Mutations in a nanobody designed against a Treponema BrnT family toxin

The target is a BrnT family toxin from Treponema, and the sequence used may represent one domain of it. The binder is a nanobody of 118 residues.

Target sequence: MGKTVIHGNFEWDSDKAETNKKKHGIAFEEILPMFYSPLFWEQLDTAHSTAEETRYWGIARINGFVVVVCNYMEKKRIRIISARISTKEEERRYEEWCKQFYR

Starting nanobody sequence: QVQLQESGGGLVQAGGSLRLSCAASGTTDSINRMGWYRQAPGKEREFVATIFKNGIIDYADSVKGRFTISRDNAKNTVYLQMNSLKPEDTAVYYCAVFTVNRYGEVYWGQGTQVTVSS

The site on the target includes helical residues Phe35, Tyr36, Trp97 and Phe101, a strand running from Trp41 to Leu44, and further strand residues Tyr56, Glu74 and Ile78. Numbering is sequential along each chain and follows no antibody scheme. All structures and binding effects described here come from computation, not measurement. Each trial is compared with the working design, the best obtained up to that point.

Trial 1 makes the mutation N101F in CDR3, where Asn101 forms a backbone-to-backbone hydrogen bond with target Leu44. Predicted affinity is lower, and the variant cannot be placed reliably on the target. A bulky ring may disturb the loop shape that this pairing needs.

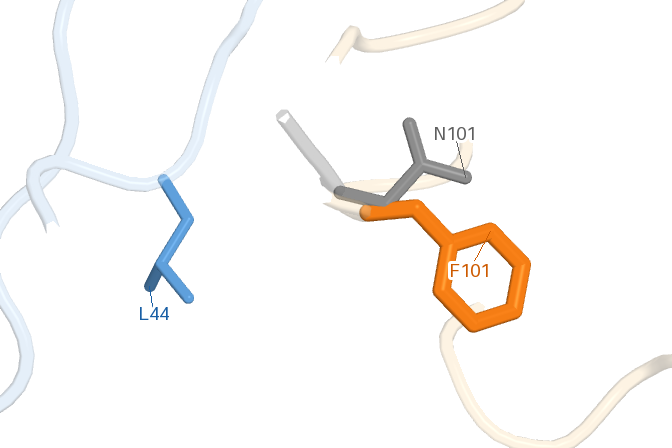
N101F beside target Leu44, with the old side chain in gray, the new one in orange and target residues in blue. Each close-up shows one of several predicted models, with close polar atoms joined by dashes; the description keeps to bonds found in a majority of the models.

Trial 2 tests R33K in CDR1. Arg33 hydrogen-bonds to the backbone of target Phe35 and rests against Phe40. The mutation is computed to be unfavorable, with an uncertain binding mode. Lysine keeps the charge, so arginine's reach and flat, hydrogen-bonding tip probably matter.

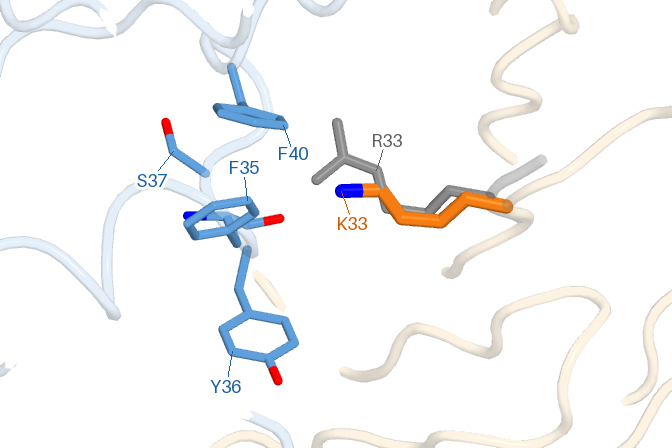
R33K, overlaid on the earlier design's pose, near target Phe35, Tyr36 and Phe40.

Trial 3 combines R33I with F52L in CDR2. Arg33 contacts target Phe35 and Phe40, while Phe52 lies against target Met73 and Ile78. The pair is predicted to be severely damaging, and no dependable complex emerges. Losing arginine may again contribute, but the two effects cannot be separated.

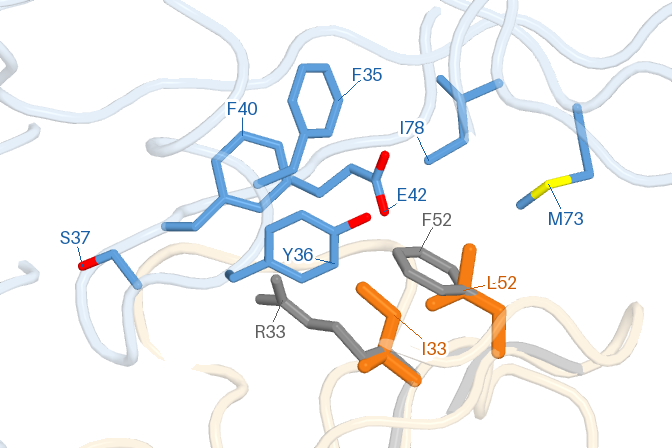
R33I and F52L, overlaid on the earlier design's pose, near target Phe35, Phe40, Met73 and Ile78.

Trial 4 pairs F52N with G104W. Phe52 touches target Met73 and Ile78, and the backbone of Gly104 in CDR3 hydrogen-bonds to target Trp41 and Trp97. Predicted affinity is lower, and the pose is unresolved. Tryptophan could crowd this close backbone approach, although F52N may also be responsible.

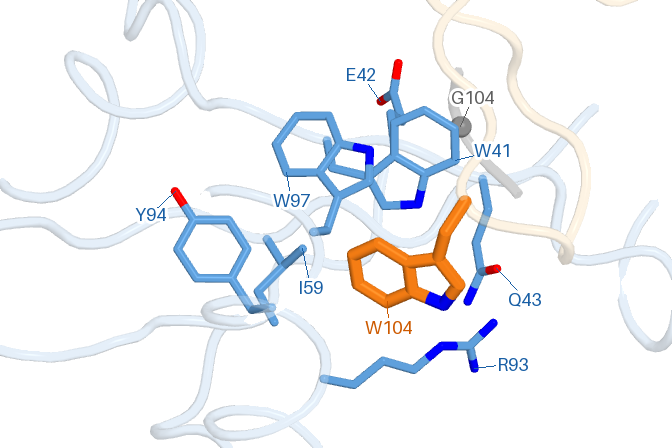
G104W among target Trp41, Glu42, Gln43 and Trp97.

Trial 5 introduces V100T in CDR3, where Val100 sits against target Tyr56. This is computed to be unfavorable, and the model settles on no trustworthy arrangement. Threonine has nearly valine's shape, which suggests that a hydroxyl is poorly suited to this spot.

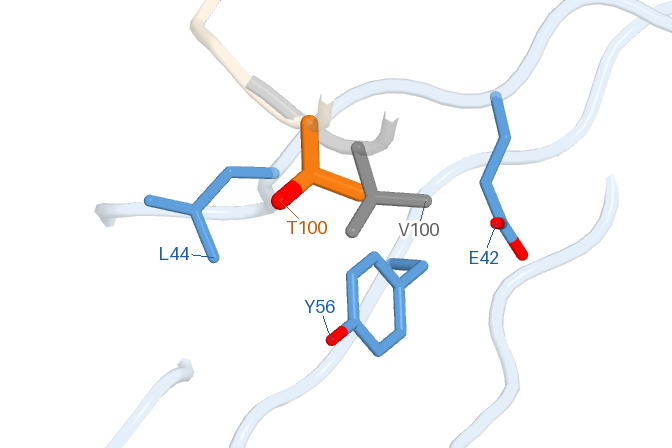
V100T near target Glu42, Leu44 and Tyr56.

Trial 6 reverses a CDR3 charge with R102E. Arg102 only grazes target Gln43 and Leu44. The mutation is predicted to be tolerated, with no clear gain, and is not kept. Glu102 touches target Thr46, and binder Phe98 gains contact with target Trp97 and Phe101, while some contacts with target Phe35 and Tyr36 disappear. The charge at position 102 appears to matter little here.

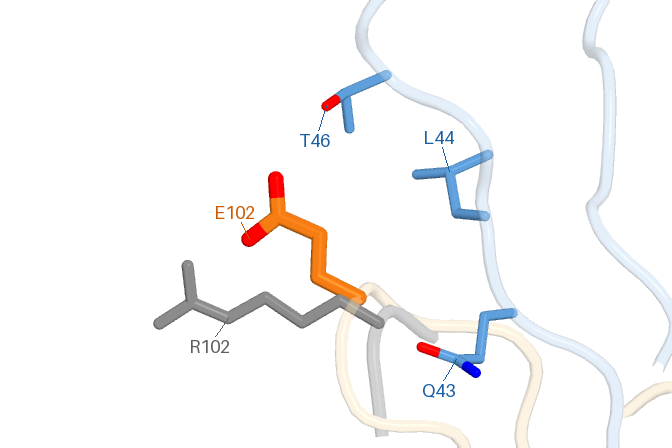
R102E near target Gln43, Leu44 and Thr46.

Trial 7 joins R33P and G104Q, replacing the arginine that contacts target Phe35 and Phe40 and the glycine that bonds to target Trp41 and Trp97. Predicted affinity is much lower, with no credible pose. Proline lacks arginine's hydrogen-bond donors and glutamine needs more room than glycine, so either could explain the result.

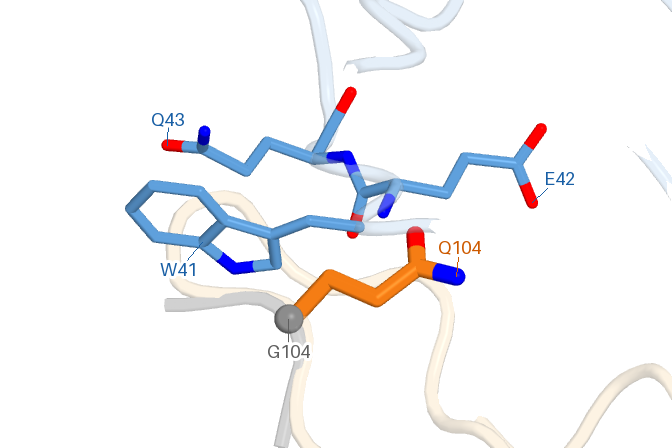
G104Q, overlaid on the earlier design's pose, near target Trp41, Glu42 and Gln43.

Trial 8 makes F52R, replacing the ring that lies against target Met73 and Ile78. The mutation is predicted to be advantageous and enters the working design. Arg52 forms salt bridges with target Glu42 and Glu74 while retaining contact with Ile78. Binder Arg33 gives up its bond to Phe35 and also pairs with Glu42, and binder Asn32 bonds to Glu74, although some packing against target Tyr36 is lost. A long, positive side chain probably suits this patch because it can meet both the acidic and the nonpolar groups.

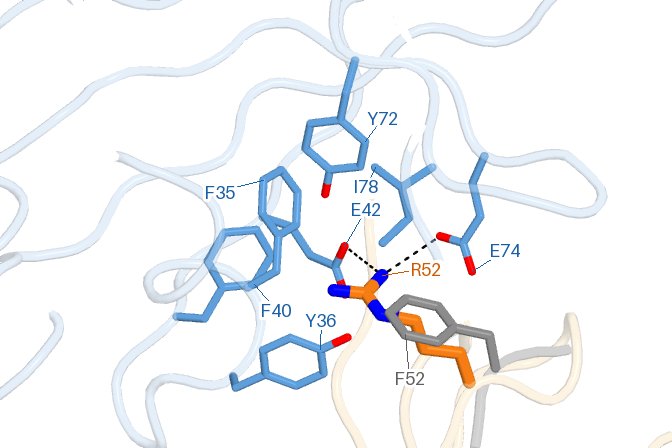
F52R near target Glu42, Glu74 and Ile78.

Trial 9 combines N54T in CDR2 with G104A. Asn54 hydrogen-bonds to target Glu74 and the backbone of Lys75, and Gly104 to target Trp41 and Trp97. Together they are computed to be unfavorable. Thr54 keeps the bond to Glu74 but loses Lys75, while Ala104 keeps Trp41 but loses Trp97. The backbone bonds from binder Asn101 to target Leu44 and binder Tyr103 to target Trp41 also vanish. Even a methyl group may displace CDR3, though neither mutation is isolated.

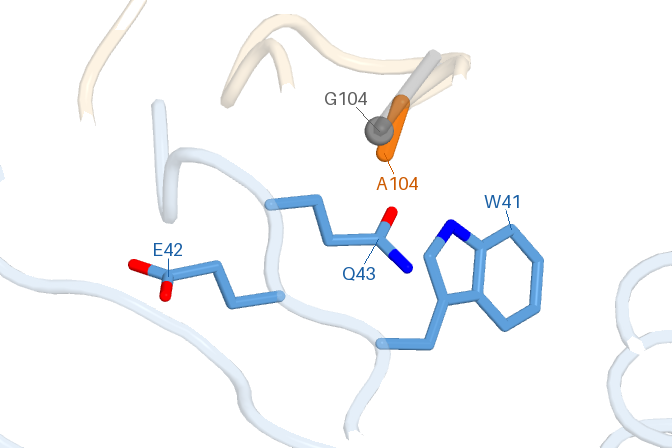
G104A beside target Trp41, Glu42 and Gln43.

Trial 10 tests I57T in CDR2, where Ile57 makes only glancing contact with target Tyr36. Predicted affinity is essentially unchanged, and the working design stays as it is. Thr57 is equally peripheral, which probably explains the lack of effect.

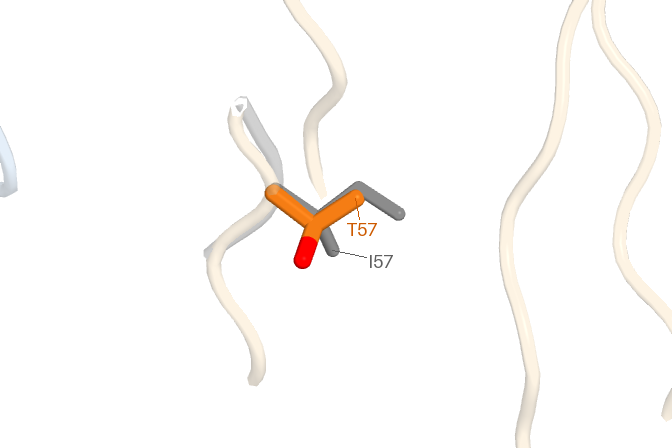
I57T, with no target residue close enough to be drawn.

Trial 11 changes adjacent CDR3 residues with T99V and V100A. Thr99 brushes target Glu42, while Val100 lies against target Glu42 and Tyr56 and now pairs its backbone with Leu44. The combination is computed to be favorable, and both mutations are carried forward. Val99 remains marginal, and Ala100 keeps the packing but loses the Leu44 bond. Binder Asn32 gains contact with target Tyr56, and binder Gln39 and Arg102 gain hydrogen bonds to target Arg103 and Gln43, respectively. Binder Asn32 and Asn54 lose their bonds to target Glu74. A smaller residue that is still nonpolar may let the loop settle differently, but neither mutation can be credited alone.

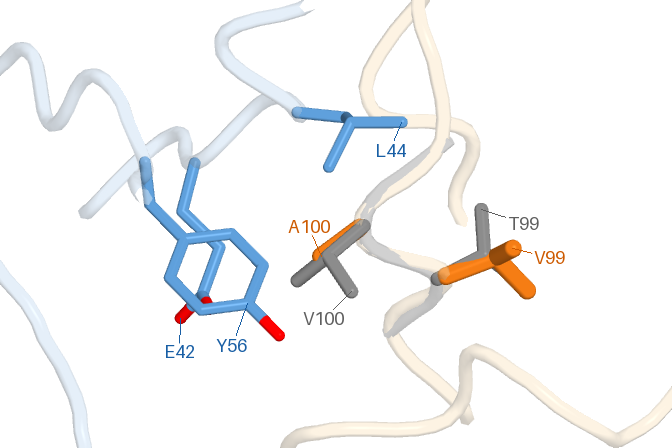
T99V and V100A near target Glu42, Leu44 and Tyr56.

Trial 12 introduces S30D in CDR1, where Ser30 has no persistent contact with the target. The mutation is computed to be neutral and is not retained. Asp30 gains a hydrogen bond to target Tyr56, but such a bond at the rim may do little more than replace one with water.

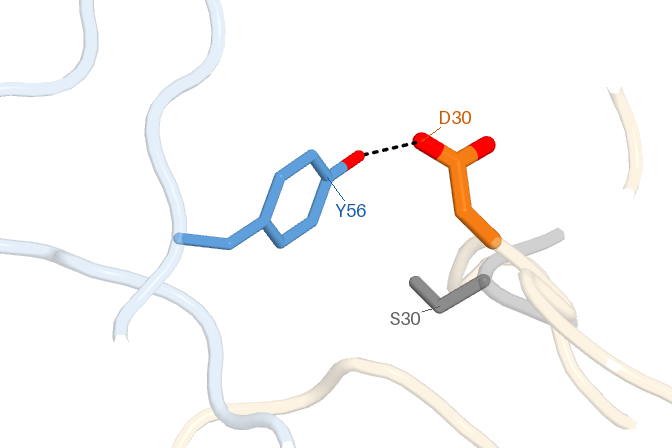
S30D beside target Tyr56.

Trial 13 makes N54K. Asn54 rests against target Glu74 and hydrogen-bonds to the backbone of Lys75. Predicted affinity is lower. Lys54 bonds to the backbone of Glu74 instead and forms no salt bridge, while binder Asn32 shifts from target Tyr56 to Glu74. As with threonine, the Lys75 bond is lost, suggesting that asparagine's short amide fits this loop particularly well.

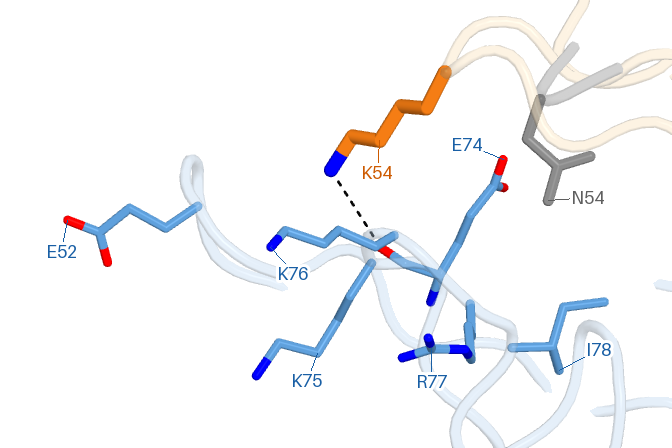
N54K near target Glu74, Lys75 and Lys76.

Trial 14 combines N54L with R102E. Asn54 contacts target Glu74 and Lys75, and the backbone of Arg102 bonds to target Gln43. The pair is predicted to be strongly damaging. Glu102 preserves its backbone bond, but Leu54 retains only packing against Glu74, and binder Gln39 loses its bond to target Arg103. The earlier tolerance of R102E points toward leucine, which cannot bond to Lys75 through its side chain, although that test used a different working design.

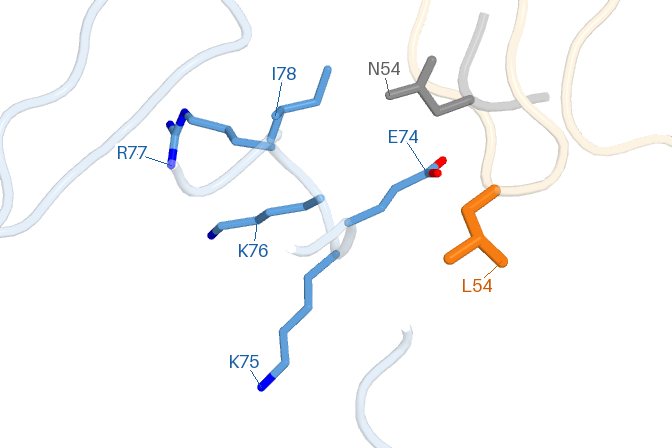
N54L near target Glu74, Lys75 and Lys76.

Trial 15 tests G104F alone, at the glycine whose backbone bonds to target Trp41 and Trp97. This is computed to be highly unfavorable, and the variant's placement is doubtful. Every variant that replaces this glycine fares worse, consistent with a need for minimal bulk or for a backbone shape that glycine adopts most easily.

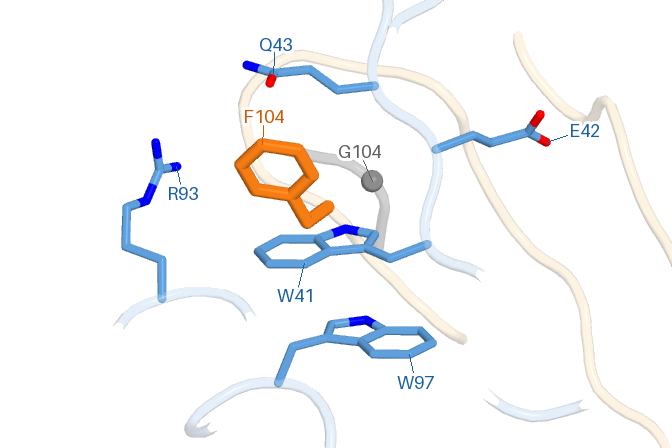
G104F among target Trp41, Gln43, Arg93 and Trp97.

Trial 16 makes D58N in CDR2, where Asp58 lies against target Tyr36. Predicted affinity is higher, and the mutation joins the working design. Asn58 keeps the packing and adds a hydrogen bond to the Tyr36 backbone, while binder Asn32 loses one to target Glu42. The likely reason is that an amide can donate a hydrogen bond to a backbone carbonyl, whereas a charged carboxylate cannot.

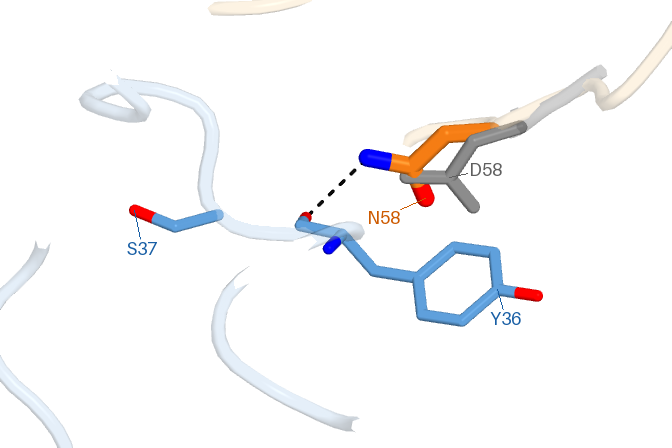
D58N beside target Tyr36 and Ser37.

The best design overall carries F52R, D58N, T99V and V100A. Its predicted affinity is much higher than that of the starting nanobody, and its interface is modelled with confidence.

Final nanobody sequence: QVQLQESGGGLVQAGGSLRLSCAASGTTDSINRMGWYRQAPGKEREFVATIRKNGIINYADSVKGRFTISRDNAKNTVYLQMNSLKPEDTAVYYCAVFVANRYGEVYWGQGTQVTVSS

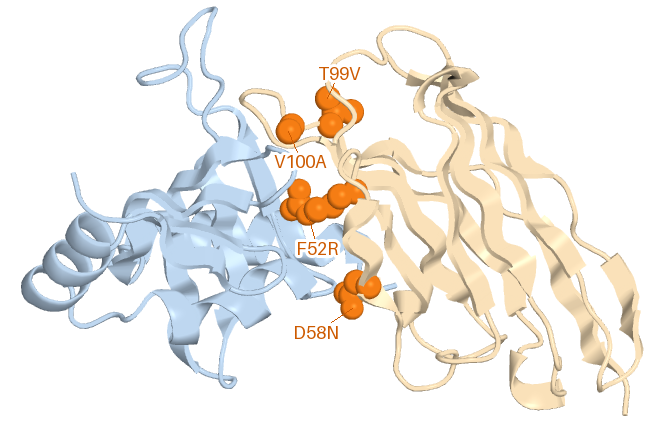
The final complex, with the target in pale blue, the binder in pale orange and side chains that differ from the start as orange spheres.

The predictions favor a binder that meets the target's Glu42 and Glu74 with arginines, at position 33 for Glu42 and at position 52 for both. They favor asparagine at binder positions 54 and 58, where short amides reach the target backbone at Lys75 and Tyr36. In CDR3, the backbone of residues 101 to 104 bonds along target Trp41, Gln43 and Leu44, with asparagine preferred at 101 and glycine at 104. Position 100 appears to suit a small nonpolar residue against target Tyr56, with alanine tested only alongside Val99. Binder Phe98, Val106 and Trp108 cover the target's Trp97 and Phe101, though these positions are not varied.

The predictions argue against replacing binder Arg33, even with lysine, or Asn54, and against a bulky ring at 101, a hydroxyl at 100 or added bulk at 104. The single mutations tried at binder positions 30, 57 and 102 make little computed difference.